# Mutations at the interface of a minibinder with a YbjN domain-containing protein

The target was a bacterial YbjN domain-containing protein.

Target sequence: MRRSFATFALFLAIAAIPAIGQENSTPNPLQVVSSLNDNQIREIITSAKIPGQKITIREEQDAEGLTAFYVYDGESILLALYQYTDQPAGQVTSLGLNVGNRIARGADLRKINDWNARTRYVKAYVDSEGDAMLSTDLLLSPGVTRLSIQEWIRMFAKFSGEFTDFLKK

Starting binder sequence: MSLKEEKVEVIAFKEDVEDGVVRFKDQGGEIQEIEISPEQIQEPALVKAEYDPETGKYKVLEVINSN

In silico complex, binder last:
């Protein structure tokens, strides 16, 4: 008679779940993605909270019909985001970020090497026009969190400014 | 024929100023000129400029020197 179990306590934990669903109007930052469409990319860029005075996005189609996203602070470009497909599979499986710096005398390869020797996560190079390029890429497969992509974009925007400052030294 | 870039940003050194201009290669590979004096560049600077159709050259909007 003393062994009355209050089994009722096991059901109380379930009732707390429903209240969180109303705040899902914004995408979950821990959502894992392995591919993206243009609307998802646009939303990720705008929600990345890239530092600047007036962040805007321009979109253009590349030669393969994929959208390139150009991010500006005012009239200065911070980065371009490109989409890549693996072979003719047609799915976007990786993203690339780049930015170019035009230098009147042309970029100095030794200076570019010095940047690369001291900097992680991004690479610098000189293109065929002599411009100093900064780039990075991100493989989406087998999956990355939405938050990781936002941090990656924000990181590159910061390096974009630091690279320009470095080239002026 | 490519359209003229209305606004450009070019990293320039004081020594790049010759005869009152800094020269740069545009996206089409053509040499363009920014009217600027060497006194405006104390150390390598980012020169922001806008195309002036009356002169056929770029005029300086802002010169950003390193701190």
């Amino acid at each position: 008679m003393r062994r009355s179990f209050a089994t009722f306590a096991l059901f109380l934990a379930i009732a707390a779940i429903p209240a969180i669903g109303q705040e899902n109007s914004t995408p979950n930052p821990l959502q894992v993605v392995s591919s993206l469409n243009d609307n998802q990319i646009r939303e990720i860029i705008t929600s990345a909270k890239i530092p600047g005075q007036k962040i805007t996005i321009r979109e253009e189609q590349d030669a393969e019909g994929l959208t390139a996203f150009y991010v500006y602070d005012g009239e200065s470009i911070l980065l371009a985001l490109y989409q890549y497909t693996d072979q003719p599979a047609g799915q976007v499986t990786s993203l690339g970020l780049n930015v170019g710096n035009r230098i009147a005398r042309g970029a100095d390869l030794r200076k570019i090497n010095d940047w690369n020797a001291r900097t992680r996560y991004v690479k610098a190079y000189v293109d065929s026009e002599g411009d100093a390029m900064l780039s990075t890429d991100l493989l989406l497969s087998p999956g990355v969190t939405r938050l990781s992509i936002q941090e990656w974009i924000r990181m590159f925007a910061k390096f974009s400014g630091e690279f320009t400052d470095f080239l002026k030294k | 024929m490519s359209l003229k870039e209305e606004k450009v940003e070019v990293i320039a050194f004081k020594e790049d100023v010759e005869d009152g201009v800094v020269r740069f290669k545009d996206q089409g590979g053509e040499i363009q000129e920014i009217e600027i004096s060497p006194e405006q560049i104390q150390e390598p600077a980012l020169v922001k400029a806008e195309y002036d159709p009356e002169t056929g050259k770029y005029k300086v909007l802002e010169v950003i020197n390193s701190n």

All structures and outcomes were computed, not measured, with each effect derived by comparing predicted interfaces.

## Contacts with target Arg102, Arg105 and Glu75

Round 1 tested Lys25Asp in the binder's second strand, where the backbone of Lys25 formed a hydrogen bond to target Arg102. Adding the mutation was predicted to make binding weaker, so the starting design remained the baseline. Asp25 lost the hydrogen bond and only grazed target Arg102 and Glu129. A negative charge near Glu129 may have been unfavorable.

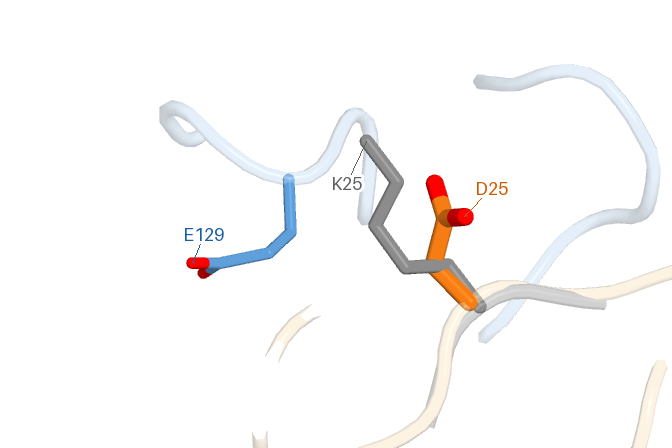
Binder mutation Lys25Asp beside target Glu129, with the old side chain in gray, the new one in orange and the target in blue. These views use one predicted model apiece and draw its polar contacts as dashes; only those that persist from model to model count as bonds in the text.

Round 2 combined Glu5Asn/Glu15Ala in the binder's loops. Glu5 had formed a salt bridge with target Arg102, and Glu15 with target Arg105. Compared with the baseline, the pair was predicted to reduce affinity greatly and was discarded. The variant could not be placed on the target with confidence. Loss of charge pairing was a plausible cause, although neither mutation was isolated.

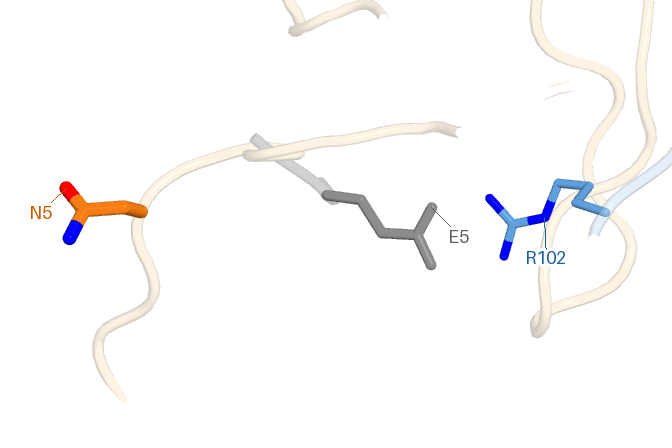
Binder mutation Glu5Asn and target Arg102, with the variant superimposed on the earlier design's pose.

Round 3 assessed Lys7Arg in the binder's first strand, where Lys7 lay against target Glu75 and formed a salt bridge with it. The modelled variant performed like the baseline and was not adopted. Arg7 kept the salt bridge without the packing, while binder Glu15 gained packing against target Arg105. Either positive side chain apparently suited the acidic partner.

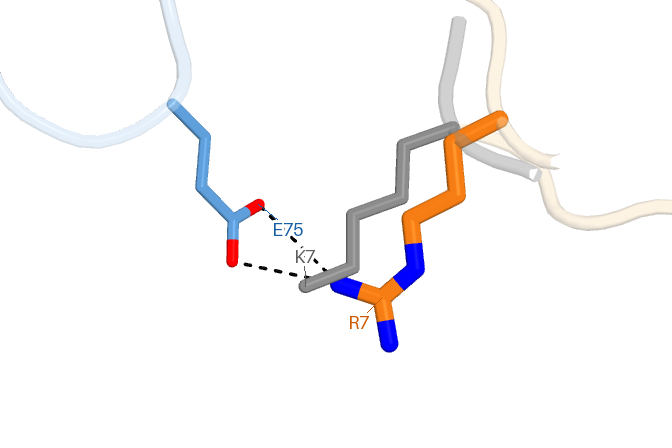
Binder mutation Lys7Arg beside target Glu75.

## The binder's fourth and first strands

Round 4 introduced Leu46Met in the binder's fourth strand, where Leu46 made only marginal contact with Lys168 on a target helix. Predicted binding was left essentially intact, and the baseline stood. Met46 brushed target Thr164 and Lys168, suggesting that one loosely engaged hydrophobic side chain had simply replaced another.

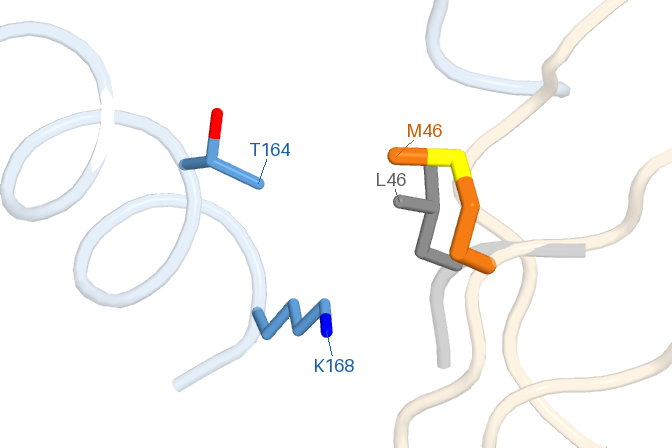
Binder mutation Leu46Met with target Thr164 and Lys168.

Round 5 made Leu46Gln/Lys48Arg in the same strand. Binder Leu46 had just reached target Lys168, and binder Lys48 had hydrogen-bonded to target Ser76. The predicted interaction benefited, and the variant became the baseline. Gln46 rested against target Thr164 and Lys168 and hydrogen-bonded to the latter. Arg48 lay against target Glu75, while binder Ile11 lost its packing with Lys168. A polar amide beside the helix and a long cation beside an acid could each have helped, but their shares were not separated.

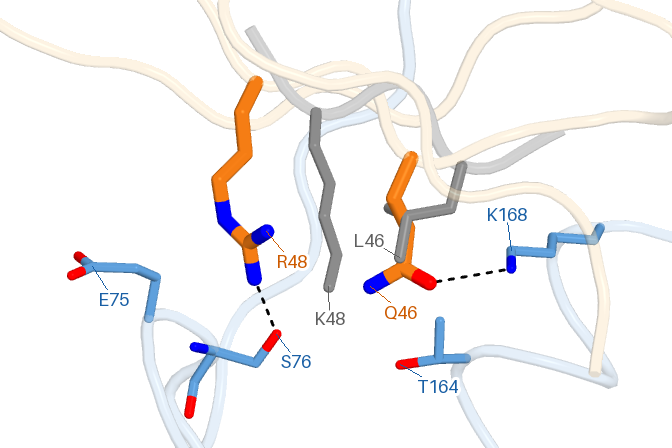
Binder mutations Leu46Gln/Lys48Arg with target Glu75, Ser76, Thr164 and Lys168.

Round 6 examined Ile11Phe/Gln27Ala. In the binder's first strand, Ile11 packed against target Asn101, Ile103 and Leu167 and formed backbone-to-backbone hydrogen bonds with target Arg102 and Ala104. Binder loop residue Gln27 only skimmed target Arg102 and Glu129. The predicted consequence for complex formation was a loss, and the pair was dropped. Phe11 kept the backbone bonds but traded Asn101 for target Lys168, while Ala27 stayed peripheral. Binder Val10 lost contact with Ile103, and binder Gln46 with Lys168. The larger ring may have disturbed a site better fitted by branched isoleucine.

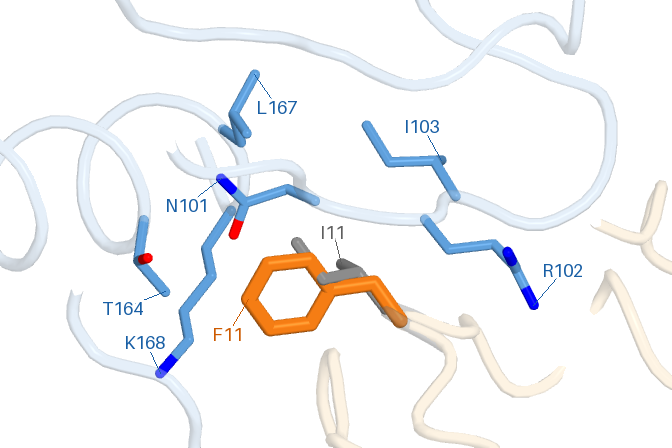
Binder mutation Ile11Phe among target Asn101, Arg102, Ile103, Thr164, Leu167 and Lys168.

Round 7 tested Glu9Asp/Arg23Tyr in the binder's first and second strands. In this baseline, Glu9 lightly touched target Ser76 and Arg102, and Arg23 lightly touched target Ala104. Adding the pair was expected to weaken binding, and it was not kept. Asp9 retained only the faint Arg102 contact, and Tyr23 still skirted Ala104. The shorter acid may have fallen short of Ser76, but such marginal contacts explained little.

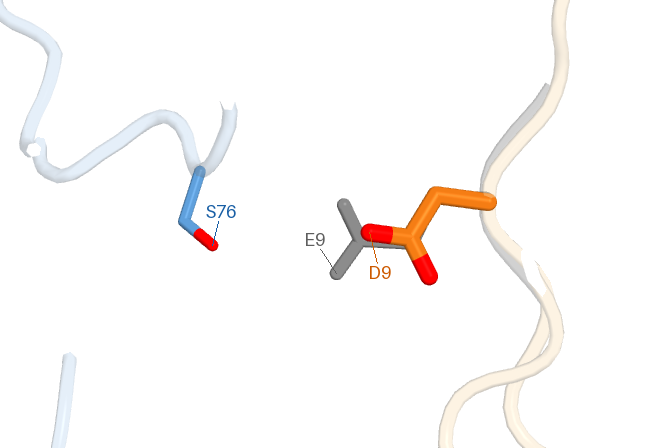
Binder mutation Glu9Asp with target Ser76.

Round 8 paired Phe13Leu/Ala45Leu in the binder's first and fourth strands. Phe13 had packed against target Arg105 and Lys168, and Ala45 had scarcely reached Lys168. The pair was predicted to preserve affinity, and the baseline was retained. Neither leucine held a stable contact. Binder Glu9 and Ile11 gained packing with target Ser76 and Lys168, respectively, while binder Val10 lost target Ile103 and Ile11 lost target Leu167. These shifts may have roughly cancelled out.

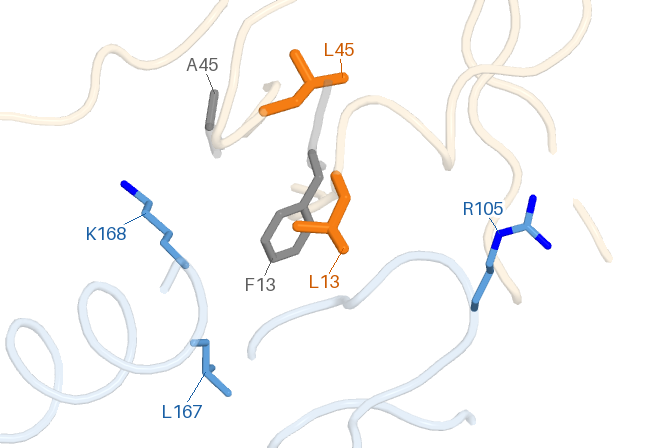
Binder mutations Phe13Leu/Ala45Leu with target Arg105, Leu167 and Lys168.

Round 9 assessed Ala12Tyr/Phe13Tyr in the binder's first strand, where Ala12 grazed target Ala104 and Phe13 lay against target Arg105 and Lys168. In the prediction, the variant performed like the baseline and was set aside. Tyr12 remained marginal, while Tyr13 exchanged its packing for a hydrogen bond to the backbone of target Leu167. Binder Glu9, Ile11 and Asp16 gained packing with target Ser76, Lys168 and Arg105, respectively, and binder Val10 lost target Ile103. The new contacts seemed only to compensate for those given up.

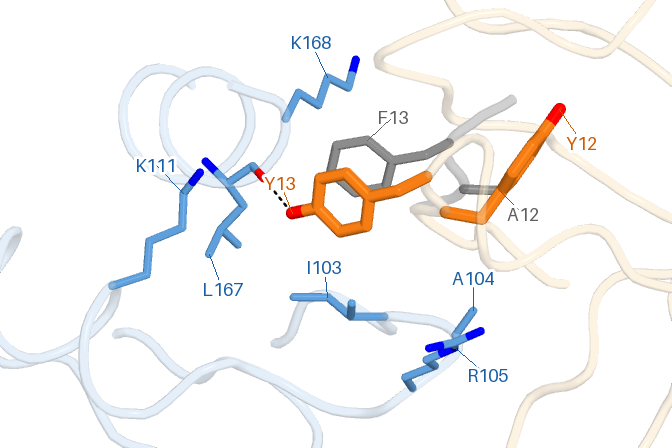
Binder mutations Ala12Tyr/Phe13Tyr with target Ile103, Ala104, Arg105, Lys111, Leu167 and Lys168.

## The binder's terminal loops and neighboring strands

Round 10 introduced Asn65Asp in the binder's C-terminal loop, where Asn65 had no persistent target contact. The mutation raised predicted binding and was carried into the baseline. Asp65 made only slight contact with target Lys168. Attraction between opposite charges, which does not require close packing, was a possible reason for the gain.

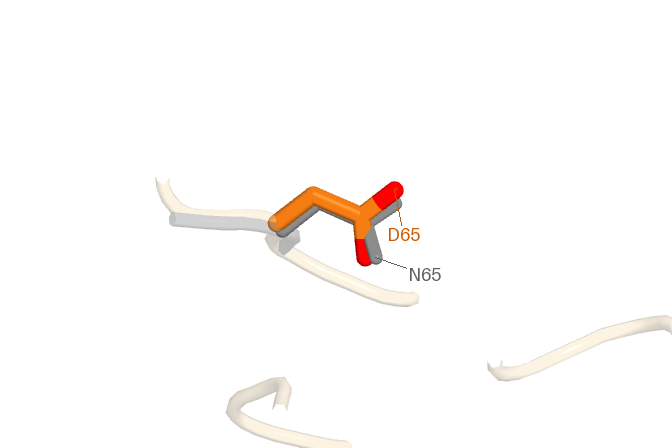
Binder mutation Asn65Asp, with no target residue near enough to be drawn.

Round 11 made Pro44Glu/Ser66Glu in the binder's fourth strand and C-terminal loop. Both original residues packed against target Lys168. The modelled interaction suffered, and the baseline stood. Glu44 maintained the packing, whereas Glu66 disengaged. Extra negative charge around this lysine thus did not appear to help in general, perhaps because the same target helix also carried Asp165.

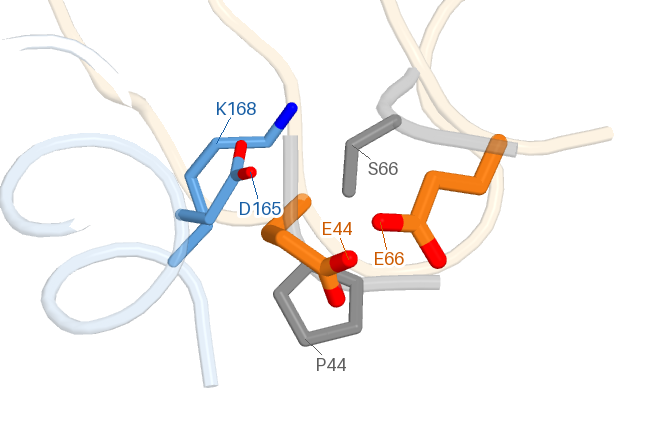
Binder mutations Pro44Glu/Ser66Glu with target Asp165 and Lys168.

Round 12 examined Ile11Phe/Arg48Glu. Binder Ile11 sat against target Asn101, Ile103 and Leu167, with its backbone paired to target Arg102 and Ala104, and binder Arg48 lay against target Glu75. The computed result for complex formation was a large loss, and the pair was rejected. Phe11 again kept the backbone bonds and exchanged Asn101 for target Lys168, while Glu48 held no stable contact. Binder Glu9 lost its hydrogen bond to target Ser76, and binder Val10 and Gln46 lost packing with target Ile103 and Thr164, respectively. Repulsion from Glu75 probably compounded a poor fit of the ring.

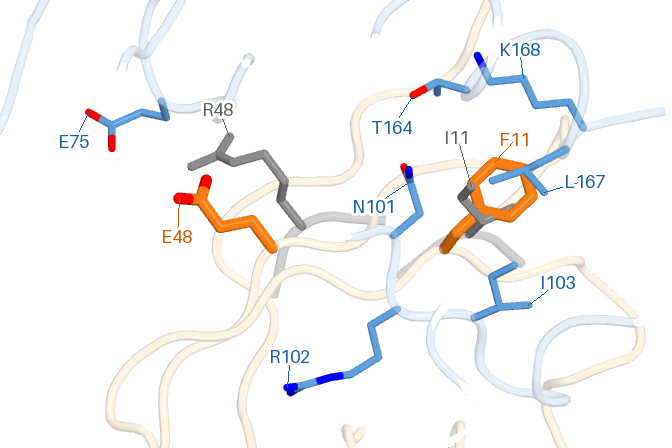
Binder mutations Ile11Phe/Arg48Glu with target Glu75, Asn101, Arg102, Ile103, Thr164, Leu167 and Lys168.

Round 13 tested Glu5Ala/Glu15Lys in the binder's loops. Glu5 formed a salt bridge with target Arg102, while Glu15 only brushed target Arg105 in this baseline. Adding the pair was predicted to make binding much weaker, and it was discarded. Ala5 had no lasting contact, and Lys15 remained at the fringe of Arg105. The lost salt bridge and the approach of like charges were both plausible causes, consistent with the removal of the same acids in round 2.

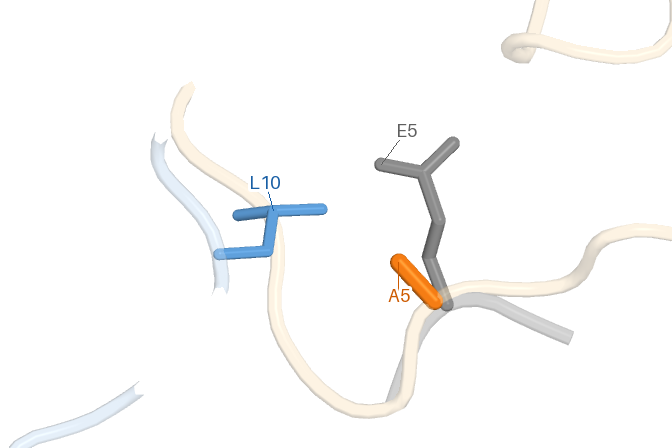
Binder mutation Glu5Ala and target Leu10, with the old binder superimposed on the new pose.

Round 14 combined Leu3Glu/Pro44Ser. Leu3, in the binder's N-terminal loop, had no stable target contact, and binder Pro44 rested against target Lys168. The pair was predicted to enhance affinity and entered the baseline. Glu3 likewise stayed unengaged, whereas Ser44 kept the packing and added a hydrogen bond to the Lys168 backbone. Serine can donate hydrogen bonds where proline cannot, which offered the most direct explanation, although a longer-range effect of Glu3 was not excluded.

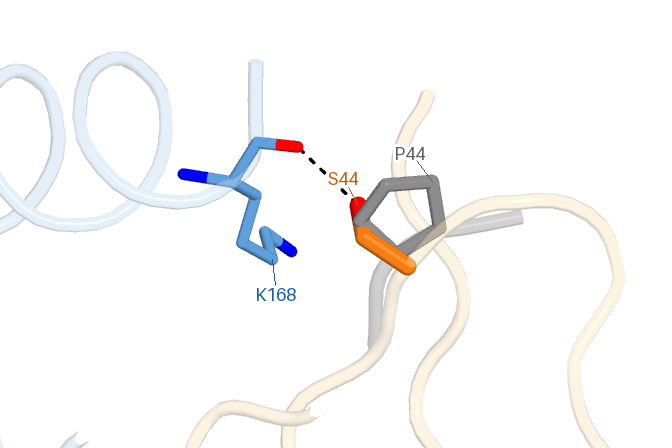
Binder mutation Pro44Ser beside target Lys168.

Round 15 assessed Glu9Gln/Ser66Asn. Binder Glu9 had hydrogen-bonded to target Ser76, and binder Ser66 had packed against target Lys168. The modelled variant outperformed the baseline and replaced it. Gln9 kept the Ser76 bond, and Asn66 made no persistent contact. Lys168 gained hydrogen bonds with binder Asn67 and the backbone of binder Asp65 but lost its contacts with binder Gln46. Binder Asp16 also left target Ala104. Rearrangement of the tail may have helped, as may removal of a negative charge near target Glu75; neither mutation was tested alone.

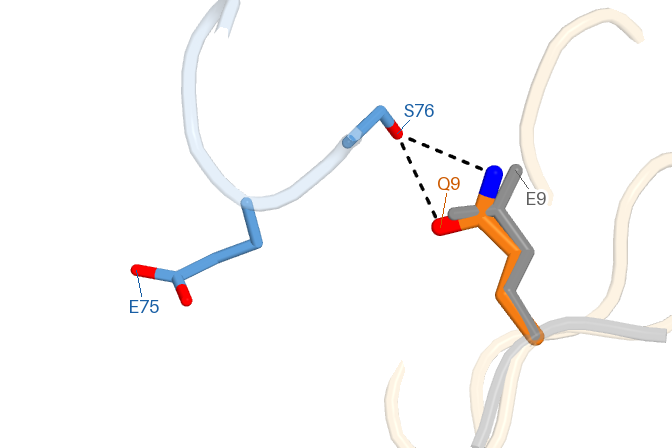
Binder mutation Glu9Gln with target Glu75 and Ser76.

## The binder's second strand and the target helix

Round 16 introduced Phe13Trp/Phe24Gly. Binder Phe13 lay against target Arg105 and Lys168, and Phe24, in the binder's second strand, against target Arg102. The pair lowered predicted binding and was not retained. Trp13 kept its partners, reached target Ile103 and hydrogen-bonded to the Lys168 backbone, while Gly24 merely grazed target Ala104. Losing the ring against Arg102, or loosening the strand with glycine, may have outweighed any benefit of tryptophan.

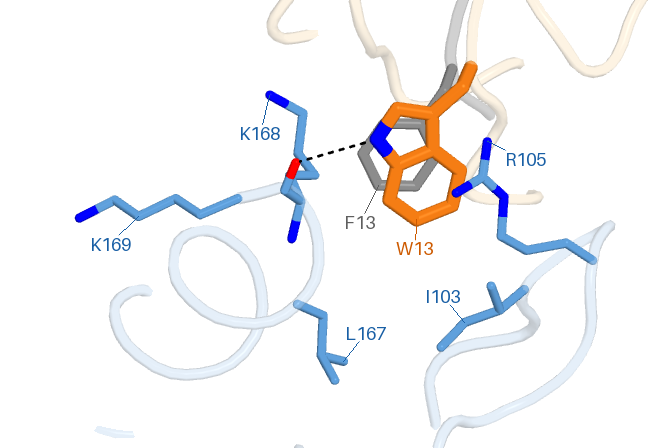
Binder mutation Phe13Trp with target Ile103, Arg105, Leu167, Lys168 and Lys169.

Round 17 made Lys25Phe, replacing a binder lysine that by then only skimmed target Arg102. The predicted interaction suffered, leaving the baseline unchanged. Phe25 formed a backbone hydrogen bond to Arg102 and packed against target Arg105. That arginine gained a salt bridge with binder Glu18 and backbone pairing with binder Arg23, but lost its packing with binder Phe13 and its salt bridge with binder Glu15. Binder Asp16 regained target Ala104. The new arrangement was apparently less favorable despite the added contacts, and with round 1 it suggested a preference for lysine here.

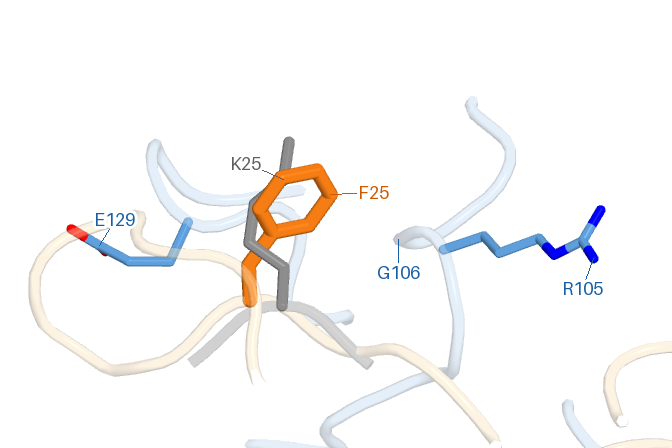
Binder mutation Lys25Phe with target Arg105, Gly106 and Glu129.

Round 18 examined Arg23Tyr/Gln46His. Binder Arg23 had scarcely touched target Ala104, and binder Gln46 had rested on target Thr164. A large loss in complex formation was predicted, and the pair was dropped. Tyr23 brushed target Ala104 and Arg105, while His46 packed against target Lys168 instead of Thr164. Arg105 again exchanged binder Phe13 and Glu15 for binder Glu18, and binder Asp16 and Lys25 gained packing with target Ala104 and Glu129, respectively. Either the shift around Arg105 or the lost Thr164 contact could have been costly. Arg23Tyr had also accompanied a loss in round 7 but was not isolated.

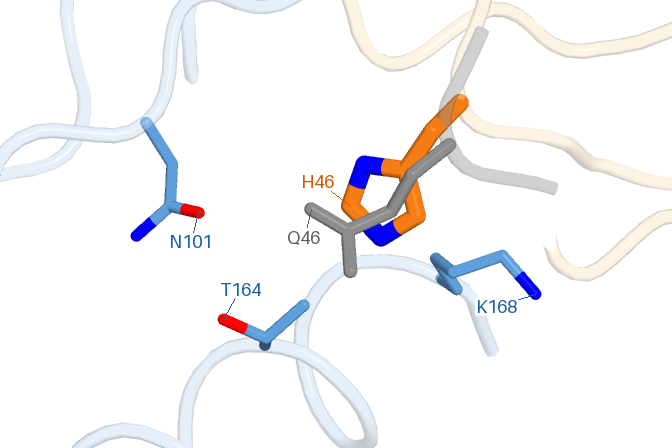
Binder mutation Gln46His with target Asn101, Thr164 and Lys168.

Round 19 tested Val22Leu/Gln46Leu. Val22, in the binder's second strand, just reached target Ala104, and binder Gln46 packed against target Thr164. Adding the pair was expected to make little difference to binding, and the baseline was kept. Leu22 settled against Ala104, and Leu46 against both Thr164 and target Lys168. Unless the mutations offset each other, packing without a polar group appeared sufficient at position 46 in this background.

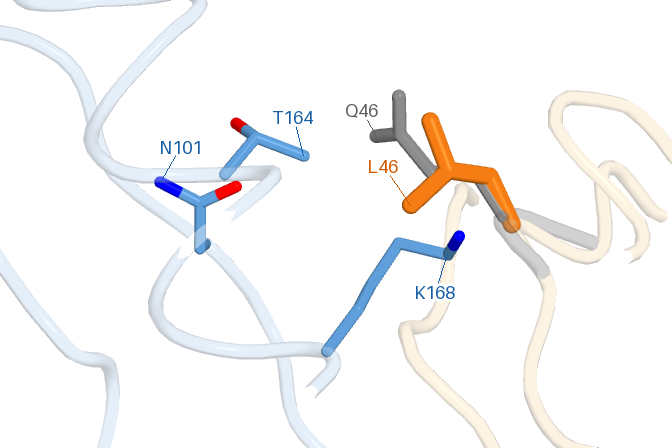
Binder mutation Gln46Leu with target Asn101, Thr164 and Lys168.

## The interface as a whole

The best design was the baseline established in round 15, carrying Leu3Glu/Glu9Gln/Pro44Ser/Leu46Gln/Lys48Arg/Asn65Asp/Ser66Asn. It was predicted to bind far better than the starting design, and its interface was modelled with confidence.

Final binder sequence: MSEKEEKVQVIAFKEDVEDGVVRFKDQGGEIQEIEISPEQIQESAQVRAEYDPETGKYKVLEVIDNN

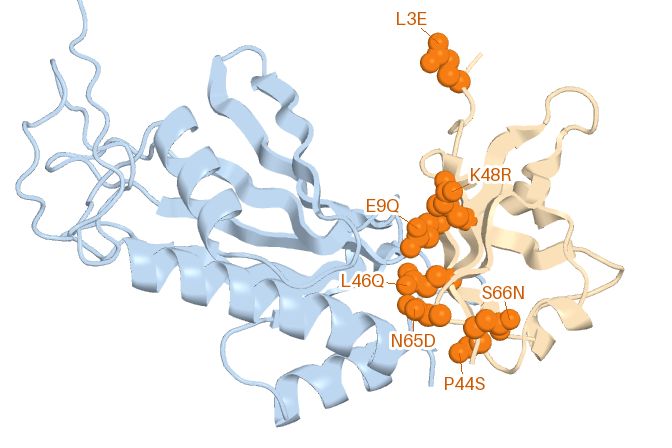
The whole final complex, with the target in pale blue, the binder in pale orange and side chains that differ from the start as orange spheres.

The predictions favored a binder strand paired with the target backbone at Arg102 and Ala104. Binder Ile11 supplied that pairing and packed among target Asn101, Ile103, Leu167 and Lys168, supported by another branched hydrophobic residue, binder Val10. Around this center, they favored complementary charge: acids at binder positions 5, 15 and 16 for target Arg102 and Arg105, and a basic side chain at binder position 48 for target Glu75. Binder Phe24 and Phe13 added aromatic packing against the target arginines, although position 13 tolerated leucine or tyrosine in paired mutations.

Near target Lys168, the favored design used small polar or acidic residues, namely binder Ser44, Asp65 and Asn67; Asn65Asp was the only predicted gain traced to a single mutation. Glutamine at binder position 9 suited target Ser76, and either glutamine or leucine at binder position 46 could pack against target Thr164.

The predictions most strongly disfavored removing binder Glu5 and Glu15 together, Ile11Phe/Arg48Glu and Arg23Tyr/Gln46His. They also disfavored aspartate or phenylalanine in place of binder Lys25. Phenylalanine at binder position 11 and tyrosine at 23 recurred in poorer variants, while aspartate at 9, glycine at 24 and glutamates at 44 and 66 also accompanied losses, though all of these came from paired mutations. Additional contacts did not reliably improve predicted binding, particularly when they drew target Arg105 away from its existing partners.